# Tuning a nanobody against a LysR-type DNA-binding domain

The target was the HTH lysR-type domain-containing protein from Pararhodobacter oceanensis: MNDAQRDYDIARLRTFVAIVKTGDLQAAAEQLKTSHAQVSVRLRSLEDHWGVELFKRTPSGMILTAAGAALLPKARAILAESNPNPIRKRHDPGG

The starting binder was a nanobody, numbered sequentially along the chain shown: QVQLQESGGGLVQAGGSLRVSCAASGRTSSIAATAWFRQAPGKEREFLAAMYRSGVTEYGDSVRGRFTISRDYAKNSVDLQLDGLRPEDTAVYYCAALRPDRFGLKPEDFAYWGQGTQVTVSS

The two are predicted to dock like this:
Amino acid sequence: MNDAQRDYDIARLRTFVAIVKTGDLQAAAEQLKTSHAQVSVRLRSLEDHWGVELFKRTPSGMILTAAGAALLPKARAILAESNPNPIRKRHDPGG
Amino acid sequence: QVQLQESGGGLVQAGGSLRVSCAASGRTSSIAATAWFRQAPGKEREFLAAMYRSGVTEYGDSVRGRFTISRDYAKNSVDLQLDGLRPEDTAVYYCAALRPDRFGLKPEDFAYWGQGTQVTVSS
Repeated sequence: MNDAQRDYDIARLRTFVAIVKTGDLQAAAEQLKTSHAQVSVRLRSLEDHWGVELFKRTPSGMILTAAGAALLPKARAILAESNPNPIRKRHDPGG
Repeated sequence: QVQLQESGGGLVQAGGSLRVSCAASGRTSSIAATAWFRQAPGKEREFLAAMYRSGVTEYGDSVRGRFTISRDYAKNSVDLQLDGLRPEDTAVYYCAALRPDRFGLKPEDFAYWGQGTQVTVSS
């Protein structure tokens, strides 16, 4: 996996965990400093990658599915290893 | 600014139950998750359970099925129900608040800690 693909995979996992933490797509977008649309795209992309729904949307909020619950500890472990300096910004053209 | 205070510890017979509570005060809107740990003499702090702001929960492997984390809205607390207690569950039980920018559930990922509540299980 090259660095660009790894960065995209990390962004999708960060999006997943942010939704778990906040319970809401808009709040996750604010935490990630991105748009609601981008959060929705990343979540859909991740669900397509795993072939399962990770959340169910209900009138009362986002509910984690069994597949989502199984992913959560893995996502946290991956993100803990790959976020040694969360403040440092990237200046790549694609970023 | 976040202060955490545990309560509900005590002495209980093996097979018994206790409920420990974690009250938070201060800038609680910054808490991404509240977790319970325990520390027995001579051992490292062990993760037991976490409750995320969203209501999602996670459990440590050693306590799955015996301990239940929940939010008590009347008391504004995050509680841990300890069932089927054994003498090896004897420890100081701590609540802790997760740093917003952390993704792990190791002790170093938590910014604020309570002073702990002693749980002692006699045989």

Everything you will hear about structure or binding was computed from models of the two proteins together; none of it was measured.

## Mutant 1: positions 101 and 104

We began in CDR3, the third binding loop, with two edits: aspartate 101 to glutamate and glycine 104 to tyrosine. Once both were in the sequence, affinity was predicted to be far lower, so the parent stayed as it was. In the parent, the binder's Asp101 had no lasting contact with the target, and Gly104 only grazed the target's Arg76. With the edits, the model found no placement it could trust. Tyrosine is far bulkier than glycine, so crowding may have contributed, but the pair was never separated.

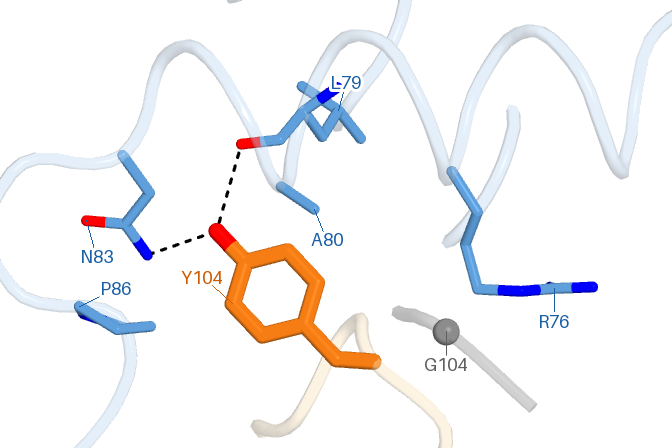
Close-up of glycine 104 to tyrosine, old side chain in gray and new in orange, with the target's Arg76, Leu79, Ala80, Asn83 and Pro86 in blue. Each close-up shows one of several predicted models, with close polar atoms joined by dashes; the text counts only contacts that most of the models share.

## Mutant 2: positions 56 and 103

Next came valine 56 to isoleucine in CDR2, the second loop, with phenylalanine 103 to isoleucine in CDR3. What this mutant did to predicted binding, relative to the parent, was essentially nothing, and the parent was kept. Val56 had rested on the target's Val20 and Leu64; Ile56 kept both and added the target's Phe55. Phe103 had covered the target's Arg14, Val17 and Leu79; Ile103 gave up Arg14. Both edits swapped one hydrophobic side chain for another, which may be why so little changed.

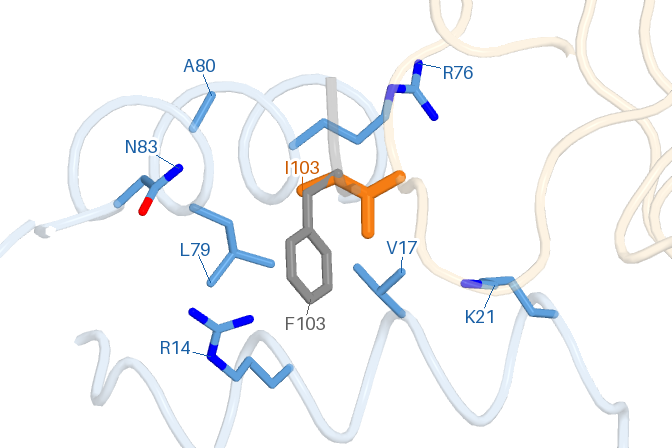
Close-up of phenylalanine 103 to isoleucine, with the target's Arg14, Val17, Lys21, Arg76, Leu79, Ala80 and Asn83.

## Mutant 3: positions 32, 54 and 58

Three edits went in together: alanine 32 to glycine in CDR1, the first loop, then serine 54 to proline and glutamate 58 to aspartate in CDR2. The annotation here was strongly affinity-reducing, again a prediction, and the parent held. Ala32 had only brushed the target's Lys21. Ser54 mattered more: its side chain hydrogen-bonded to the backbone of target Val20. Glu58 lay on target Leu72 and formed a salt bridge with target Arg76. No reliable pose emerged for the mutant. Proline has no hydroxyl to replace serine's hydrogen bond, a likely part of the loss, though three edits shared it.

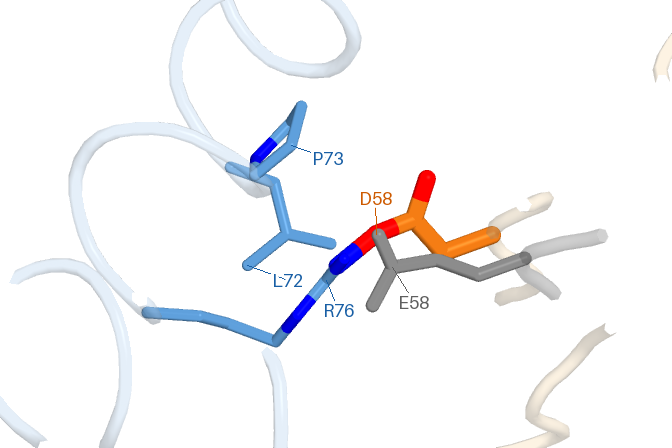
Close-up of glutamate 58 to aspartate, with the target's Leu72, Pro73 and Arg76.

## Mutant 4: positions 52 and 53

Staying in CDR2, we took tyrosine 52 to leucine and arginine 53 to proline. With both in place, predicted binding fell sharply, and the parent was unchanged. Tyr52 had spread over the target's Val20 and Lys21, while Arg53 made only a passing contact with Lys21. The model could not place the mutant with confidence. Leucine is hydrophobic but has no aromatic ring, and that may have cost contact with Lys21; the proline next door could equally have been to blame.

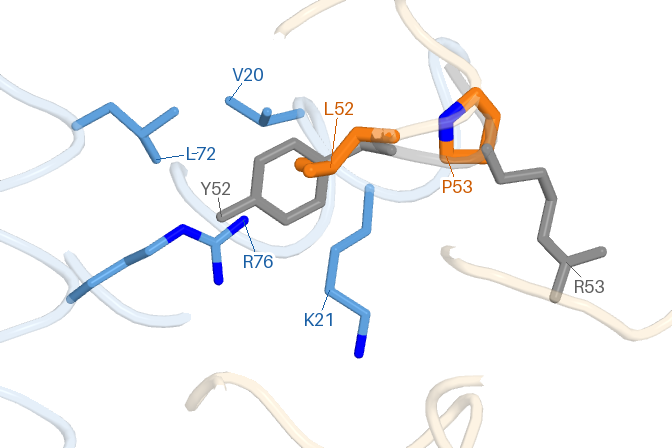
Close-up of tyrosine 52 to leucine and arginine 53 to proline, with the target's Val20, Lys21, Leu72 and Arg76.

## Mutant 5: positions 53 and 109

Position 53 came up again, now as arginine 53 to glycine, alongside aspartate 109 to tyrosine in CDR3. Were the binder to take on this pair, the predicted result would be a large improvement in binding, so this mutant became the new parent. Gly53 formed a backbone-to-backbone hydrogen bond with the target's Lys21, and Tyr109 settled against target Ala80. Elsewhere, Ser54 gained a backbone-to-backbone hydrogen bond with target Val20, and the binder's Arg102 reached target Asn83 and Pro84. Glycine has no side chain to get in the way, which probably let the backbone come close to Lys21. How much Tyr109 added is unknown.

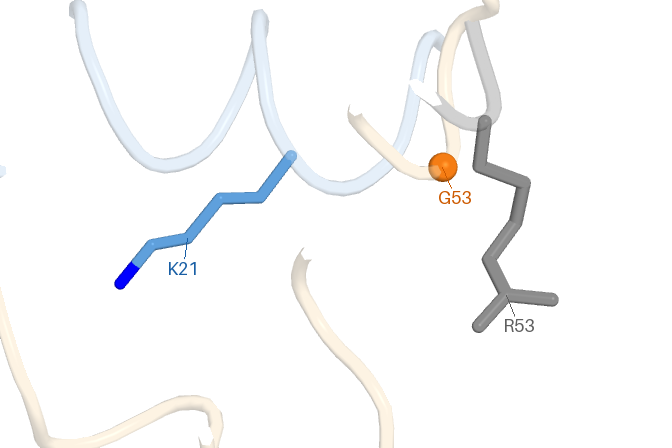
Close-up of arginine 53 to glycine, with the target's Lys21.

## Mutant 6: positions 103 and 105

On that new parent, we changed phenylalanine 103 to tyrosine and leucine 105 to phenylalanine, both in CDR3. Once they were in the sequence, affinity was predicted to be higher, and the parent moved again. Yet Tyr103 touched just what Phe103 had: the target's Val17, Lys21, Leu79 and Ala80, plus a backbone hydrogen bond to Asn83. Phe105 covered target Arg76, as Leu105 had. Some contacts from Ser54 to Val20 and from Tyr109 to Ala80 even disappeared. The contacts, then, don't account for the gain; an aromatic ring against Arg76's positive charge is one possible contributor.

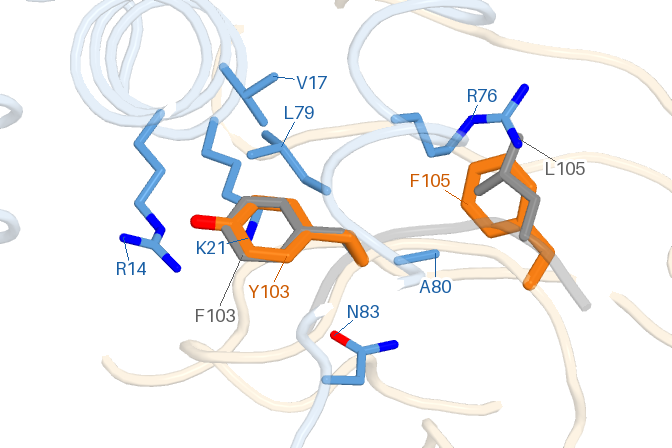
Close-up of phenylalanine 103 to tyrosine and leucine 105 to phenylalanine, with the target's Arg14, Val17, Lys21, Arg76, Leu79, Ala80 and Asn83.

## Mutant 7: positions 54 and 56

Back in CDR2, the edits were serine 54 to valine and valine 56 to isoleucine. What they did to predicted binding, relative to the parent, was reduce it severely, and they were dropped. Ser54's side chain had hydrogen-bonded to the backbone of target Val20, and its own backbone had paired with that of Lys21. Val56 had sat on target Val20 and Leu64. The mutant gave no dependable pose. Valine's side chain cannot hydrogen-bond, so position 54 is the likelier culprit, especially as isoleucine 56 had been tolerated in mutant 2, on a different background.

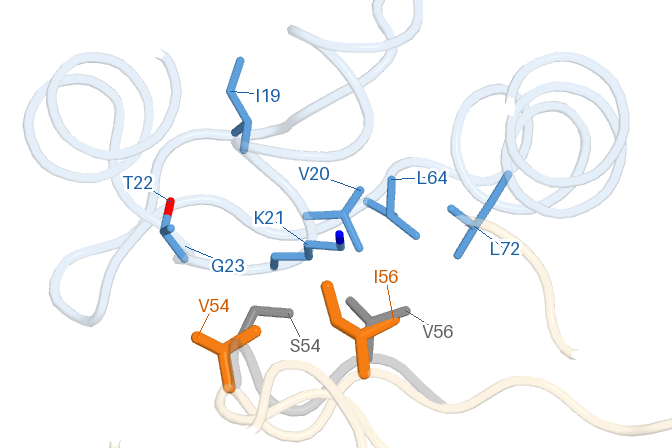
Close-up of serine 54 to valine and valine 56 to isoleucine, with the target's Ile19, Val20, Lys21, Thr22, Gly23, Leu64 and Leu72.

## Mutant 8: positions 32 and 102

Here alanine 32 became tyrosine in CDR1, and arginine 102 became histidine in CDR3. The annotation was affinity-enhancing, as a prediction, and this mutant became the parent. Ala32 had touched only the target's Lys21; Tyr32 covered Lys21, Thr22 and Gln31, as its larger side chain would allow. His102 kept Arg102's contacts: a backbone hydrogen bond to Lys21, and packing against Asn83 and Pro84. Ser54's backbone switched its hydrogen bond from Lys21 back to Val20. The wider reach of Tyr32 probably helped, but histidine's share was not isolated.

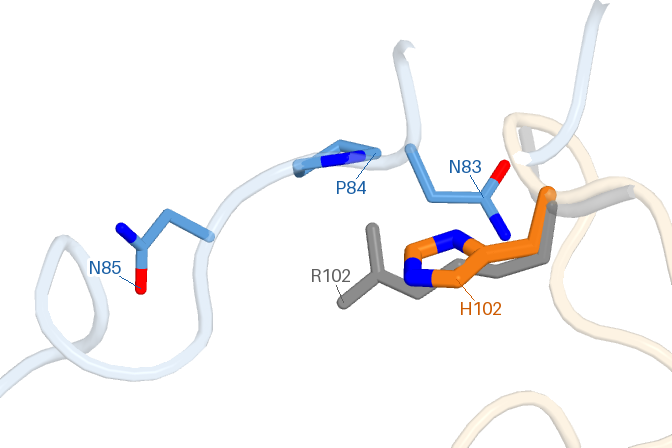
Close-up of arginine 102 to histidine, with the target's Asn83, Pro84 and Asn85.

## Mutant 9: positions 52 and 109

Two tyrosines were replaced: tyrosine 52 to asparagine in CDR2 and tyrosine 109 to isoleucine in CDR3. With both edits in place, predicted binding fell steeply, and the parent stood. Tyr52 had lain across the target's Val20 and Lys21, and Tyr109 had rested on target Asn83. Neither replacement could be placed convincingly. Asparagine is small and polar, a poor substitute for a broad aromatic ring over Val20, so position 52 may have driven the loss. The isoleucine cannot be cleared, though.

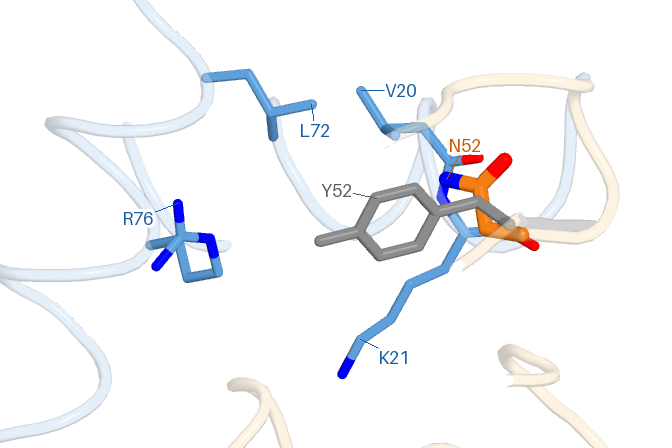
Close-up of tyrosine 52 to asparagine, the variant laid onto the earlier design's pose, with the target's Val20, Lys21, Leu72 and Arg76.

## Mutant 10: positions 32 and 102

We returned to an earlier pair of positions with tyrosine 32 to tryptophan and histidine 102 to leucine. Were the binder to carry both, the predicted result would be a heavy loss of binding; the parent was kept. Trp32 still covered the target's Lys21 and Gln31 but let go of Thr22. Leu102 kept Asn83 and Pro84 but lost the backbone hydrogen bond to Lys21, and the binder's Pro100 lost its own. Ser54 also came away from Val20. The weaker hold on Lys21 probably mattered, whichever edit caused it.

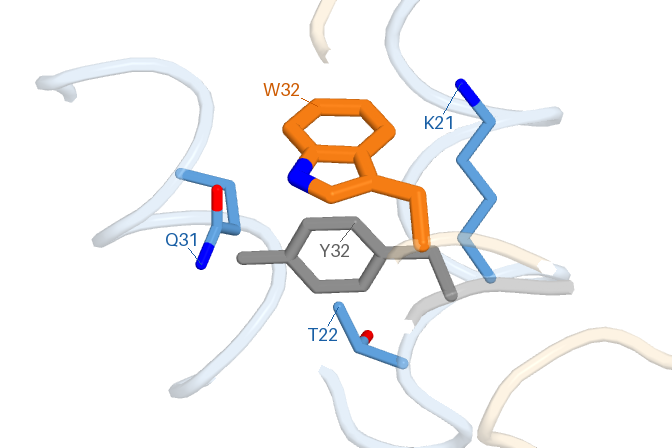
Close-up of tyrosine 32 to tryptophan, with the target's Lys21, Thr22 and Gln31.

## Mutant 11: positions 102 and 103

These edits restored two residues from earlier parents: histidine 102 to arginine and tyrosine 103 to phenylalanine. Once both were back in the sequence, affinity was predicted to be far lower, and the parent remained. His102 had held target Lys21 through its backbone and packed on Asn83 and Pro84. Tyr103 had covered Val17, Lys21, Leu79 and Ala80, with a backbone hydrogen bond to Asn83. The model offered no firm pose. Since both older residues had made much the same contacts before, the contacts do not explain so large a drop.

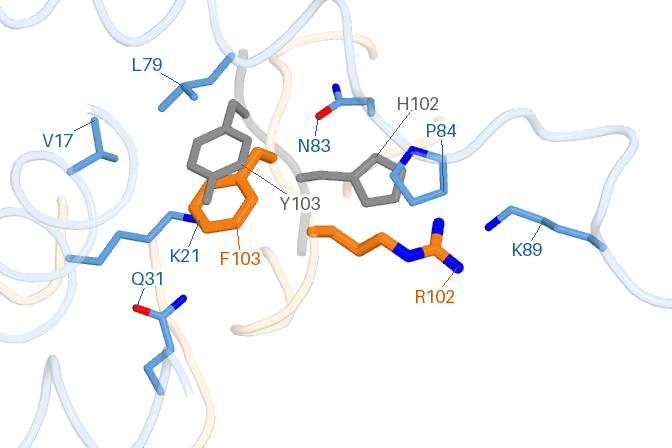
Close-up of tyrosine 103 to phenylalanine and histidine 102 to arginine, the variant laid onto the earlier design's pose, with the target's Val17, Lys21, Gln31, Leu79, Asn83, Pro84 and Lys89.

## Mutant 12: positions 33, 56 and 106

Three edits came together: alanine 33 to valine in CDR1, valine 56 to alanine in CDR2, and lysine 106 to arginine in CDR3. What they did to predicted binding, relative to the parent, was improve it, and they were carried forward. Ala33 had made no steady contact; Val33 packed against the target's Lys21, perhaps simply because it is larger. Ala56 kept target Leu64 but released Val20. Position 106 touched nothing steadily before or after. Glu58 also gained contact with target Pro73. Which edit did the work remains open.

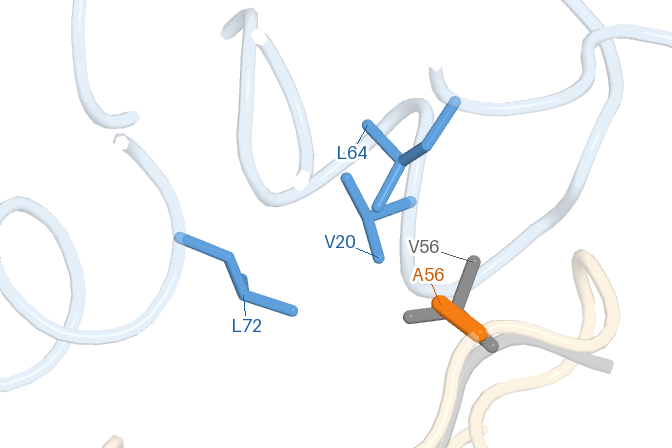
Close-up of valine 56 to alanine, with the target's Val20, Leu64 and Leu72.

## Mutant 13: positions 53 and 54

Now two neighbours in CDR2: glycine 53 to serine and serine 54 to aspartate. The annotation was strongly affinity-reducing, by prediction, and the parent did not change. Gly53 had shared a backbone-to-backbone hydrogen bond with target Lys21. Ser54 had held target Val20 through both its backbone and its side chain. No pose of the mutant was trustworthy. Aspartate puts a negative charge where a small neutral hydroxyl had fitted, which may have upset this spot, but serine 53 could share the blame.

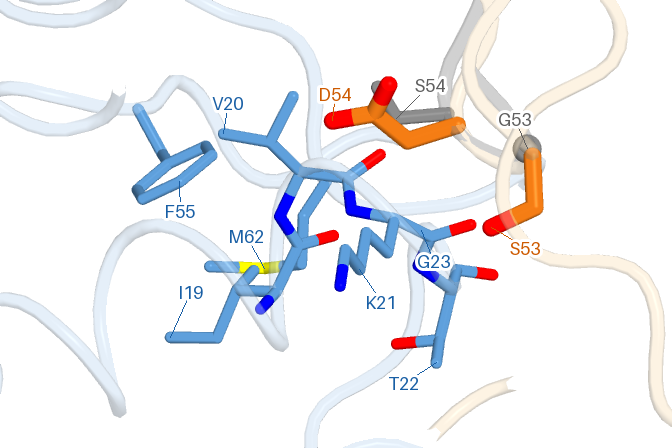
Close-up of serine 54 to aspartate and glycine 53 to serine, the variant laid onto the earlier design's pose, with the target's Ile19, Val20, Lys21, Thr22, Gly23, Phe55 and Met62.

## Mutant 14: positions 32, 53 and 108

This mutant carried tyrosine 32 to isoleucine, glycine 53 to valine and glutamate 108 to valine. With all three in place, predicted binding fell a long way, and the parent was retained. Ile32 kept the target's Lys21 but lost Thr22 and Gln31. Val53 merely skimmed Lys21, without glycine's hydrogen bond. Val108 did find target Ile87, and Tyr103 gained a backbone hydrogen bond to Arg76, but Ser54 lost contact with Val20 and Ala56 with Leu64. Valine's bulk at 53 plausibly kept the backbones apart.

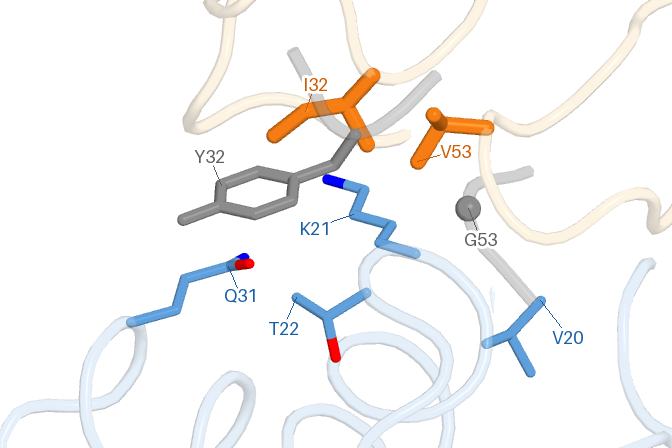
Close-up of tyrosine 32 to isoleucine and glycine 53 to valine, with the target's Val20, Lys21, Thr22 and Gln31.

## Mutant 15: positions 33, 101 and 108

The edits were valine 33 to glutamine, aspartate 101 to phenylalanine and glutamate 108 to serine. Were the binder to adopt them, the predicted result would be a large loss of binding, and the parent stayed. Gln33 barely met the target's Lys21, where Val33 had packed. Asp101 had rested on target Pro84; Phe101, though bigger, only skirted Gln31, Asn83 and Pro84. Position 108 had no steady contact either way. Pro100 lost its backbone hydrogen bond to Lys21, and Glu58 lost Pro73. Glutamine's polar end may pack less well than valine, but that explains only part of it.

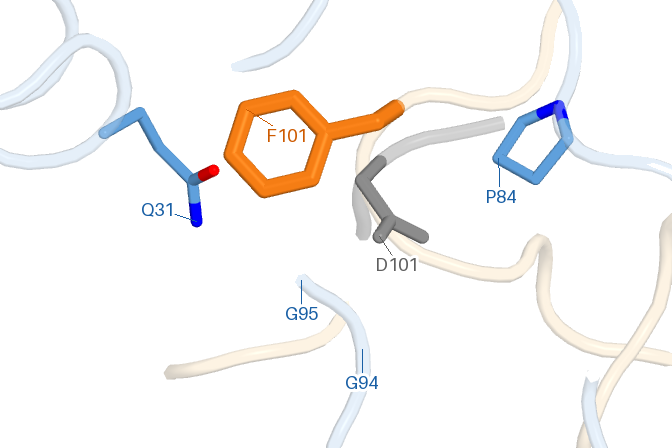
Close-up of aspartate 101 to phenylalanine, with the target's Gln31, Pro84, Gly94 and Gly95.

## Mutant 16: positions 58 and 102

Here we had glutamate 58 to aspartate and histidine 102 to valine. Once they were in the sequence, affinity was predicted to be far lower, and the parent was kept. Asp58 preserved the salt bridge with target Arg76 but no longer packed on Leu72, Pro73 or Arg76. Val102 kept all of His102's listed contacts. Pro100 lost its hydrogen bond to Lys21, and Asp101 its contact with Pro84. Aspartate is shorter than glutamate, which probably explains the lost packing and makes position 58 the stronger suspect, not a proven one.

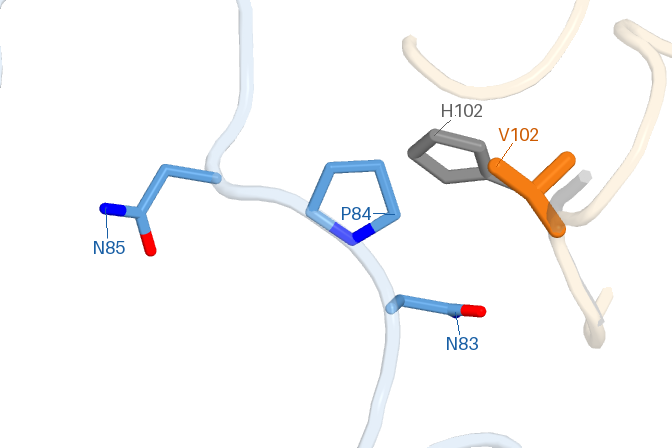
Close-up of histidine 102 to valine, with the target's Asn83, Pro84 and Asn85.

## Mutant 17: positions 53 and 104

Both edits replaced glycines: glycine 53 to glutamate and glycine 104 to tyrosine. What they did to predicted binding, relative to the parent, was reduce it greatly, so the parent stood. Glu53 lost the backbone hydrogen bond and only skimmed target Lys21, despite its opposite charge. Tyr104 packed on target Ala80, but the whole binder shifted. New contacts formed with Ile87 and Asn83, while others to Gln31, Val20 and Leu64 were lost. Two large side chains in place of glycines may have forced the shift.

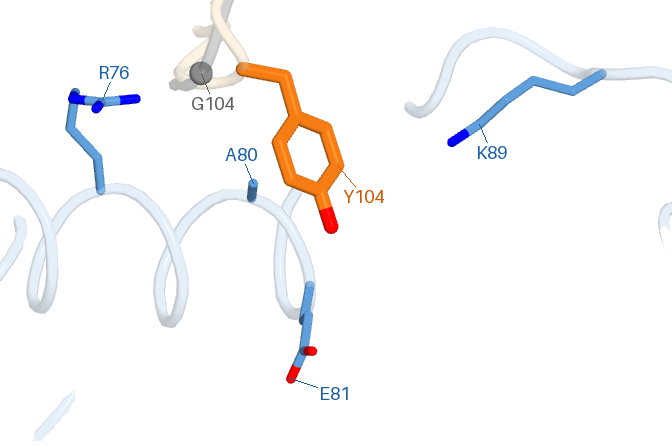
Close-up of glycine 104 to tyrosine, with the target's Arg76, Ala80, Glu81 and Lys89.

## The final binder

The best design overall was mutant 12, predicted to bind far better than the starting nanobody: QVQLQESGGGLVQAGGSLRVSCAASGRTSSIYVTAWFRQAPGKEREFLAAMYGSGATEYGDSVRGRFTISRDYAKNSVDLQLDGLRPEDTAVYYCAALRPDHYGFRPEYFAYWGQGTQVTVSS

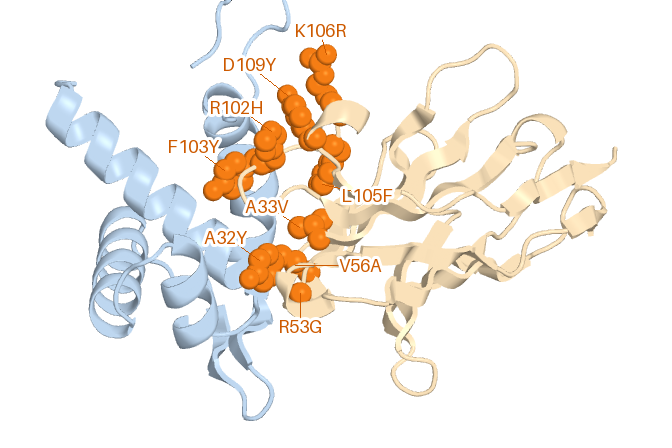
The whole final complex, target in pale blue and binder in pale orange, with the side chains that differ from the start as orange spheres.

## What this target wants from a binder

The predictions favored a binder that gripped the target's Lys21 and Val20 closely. At position 53 they favored glycine, whose backbone paired with Lys21; proline, serine, valine and glutamate all appeared in losing mutants. At 54 they favored serine, small and able to hydrogen-bond to Val20's backbone; proline, valine and aspartate all sat in losing mutants. At 52, tyrosine was the safe choice over leucine or asparagine. Every one of those losses was shared with another edit.

Around that core, tyrosine at 32 and valine at 33 added cover over Lys21. Glutamate at 58 suited Arg76 by charge and the neighbouring Leu72 and Pro73 by length; aspartate lost both times, always in company. In CDR3, the best design used histidine 102, tyrosine 103 and phenylalanine 105 along Asn83, Pro84, the Val17 to Ala80 patch and Arg76, though the contacts never showed why these beat their predecessors. Position 56 accepted small hydrophobic residues.

What to avoid, on these predictions, is bulk at glycine 53 and probably at glycine 104, and the loss of serine 54's hydrogen bond. And a new contact alone was no guarantee: several losing mutants gained one while loosening the hold on Lys21 or Val20.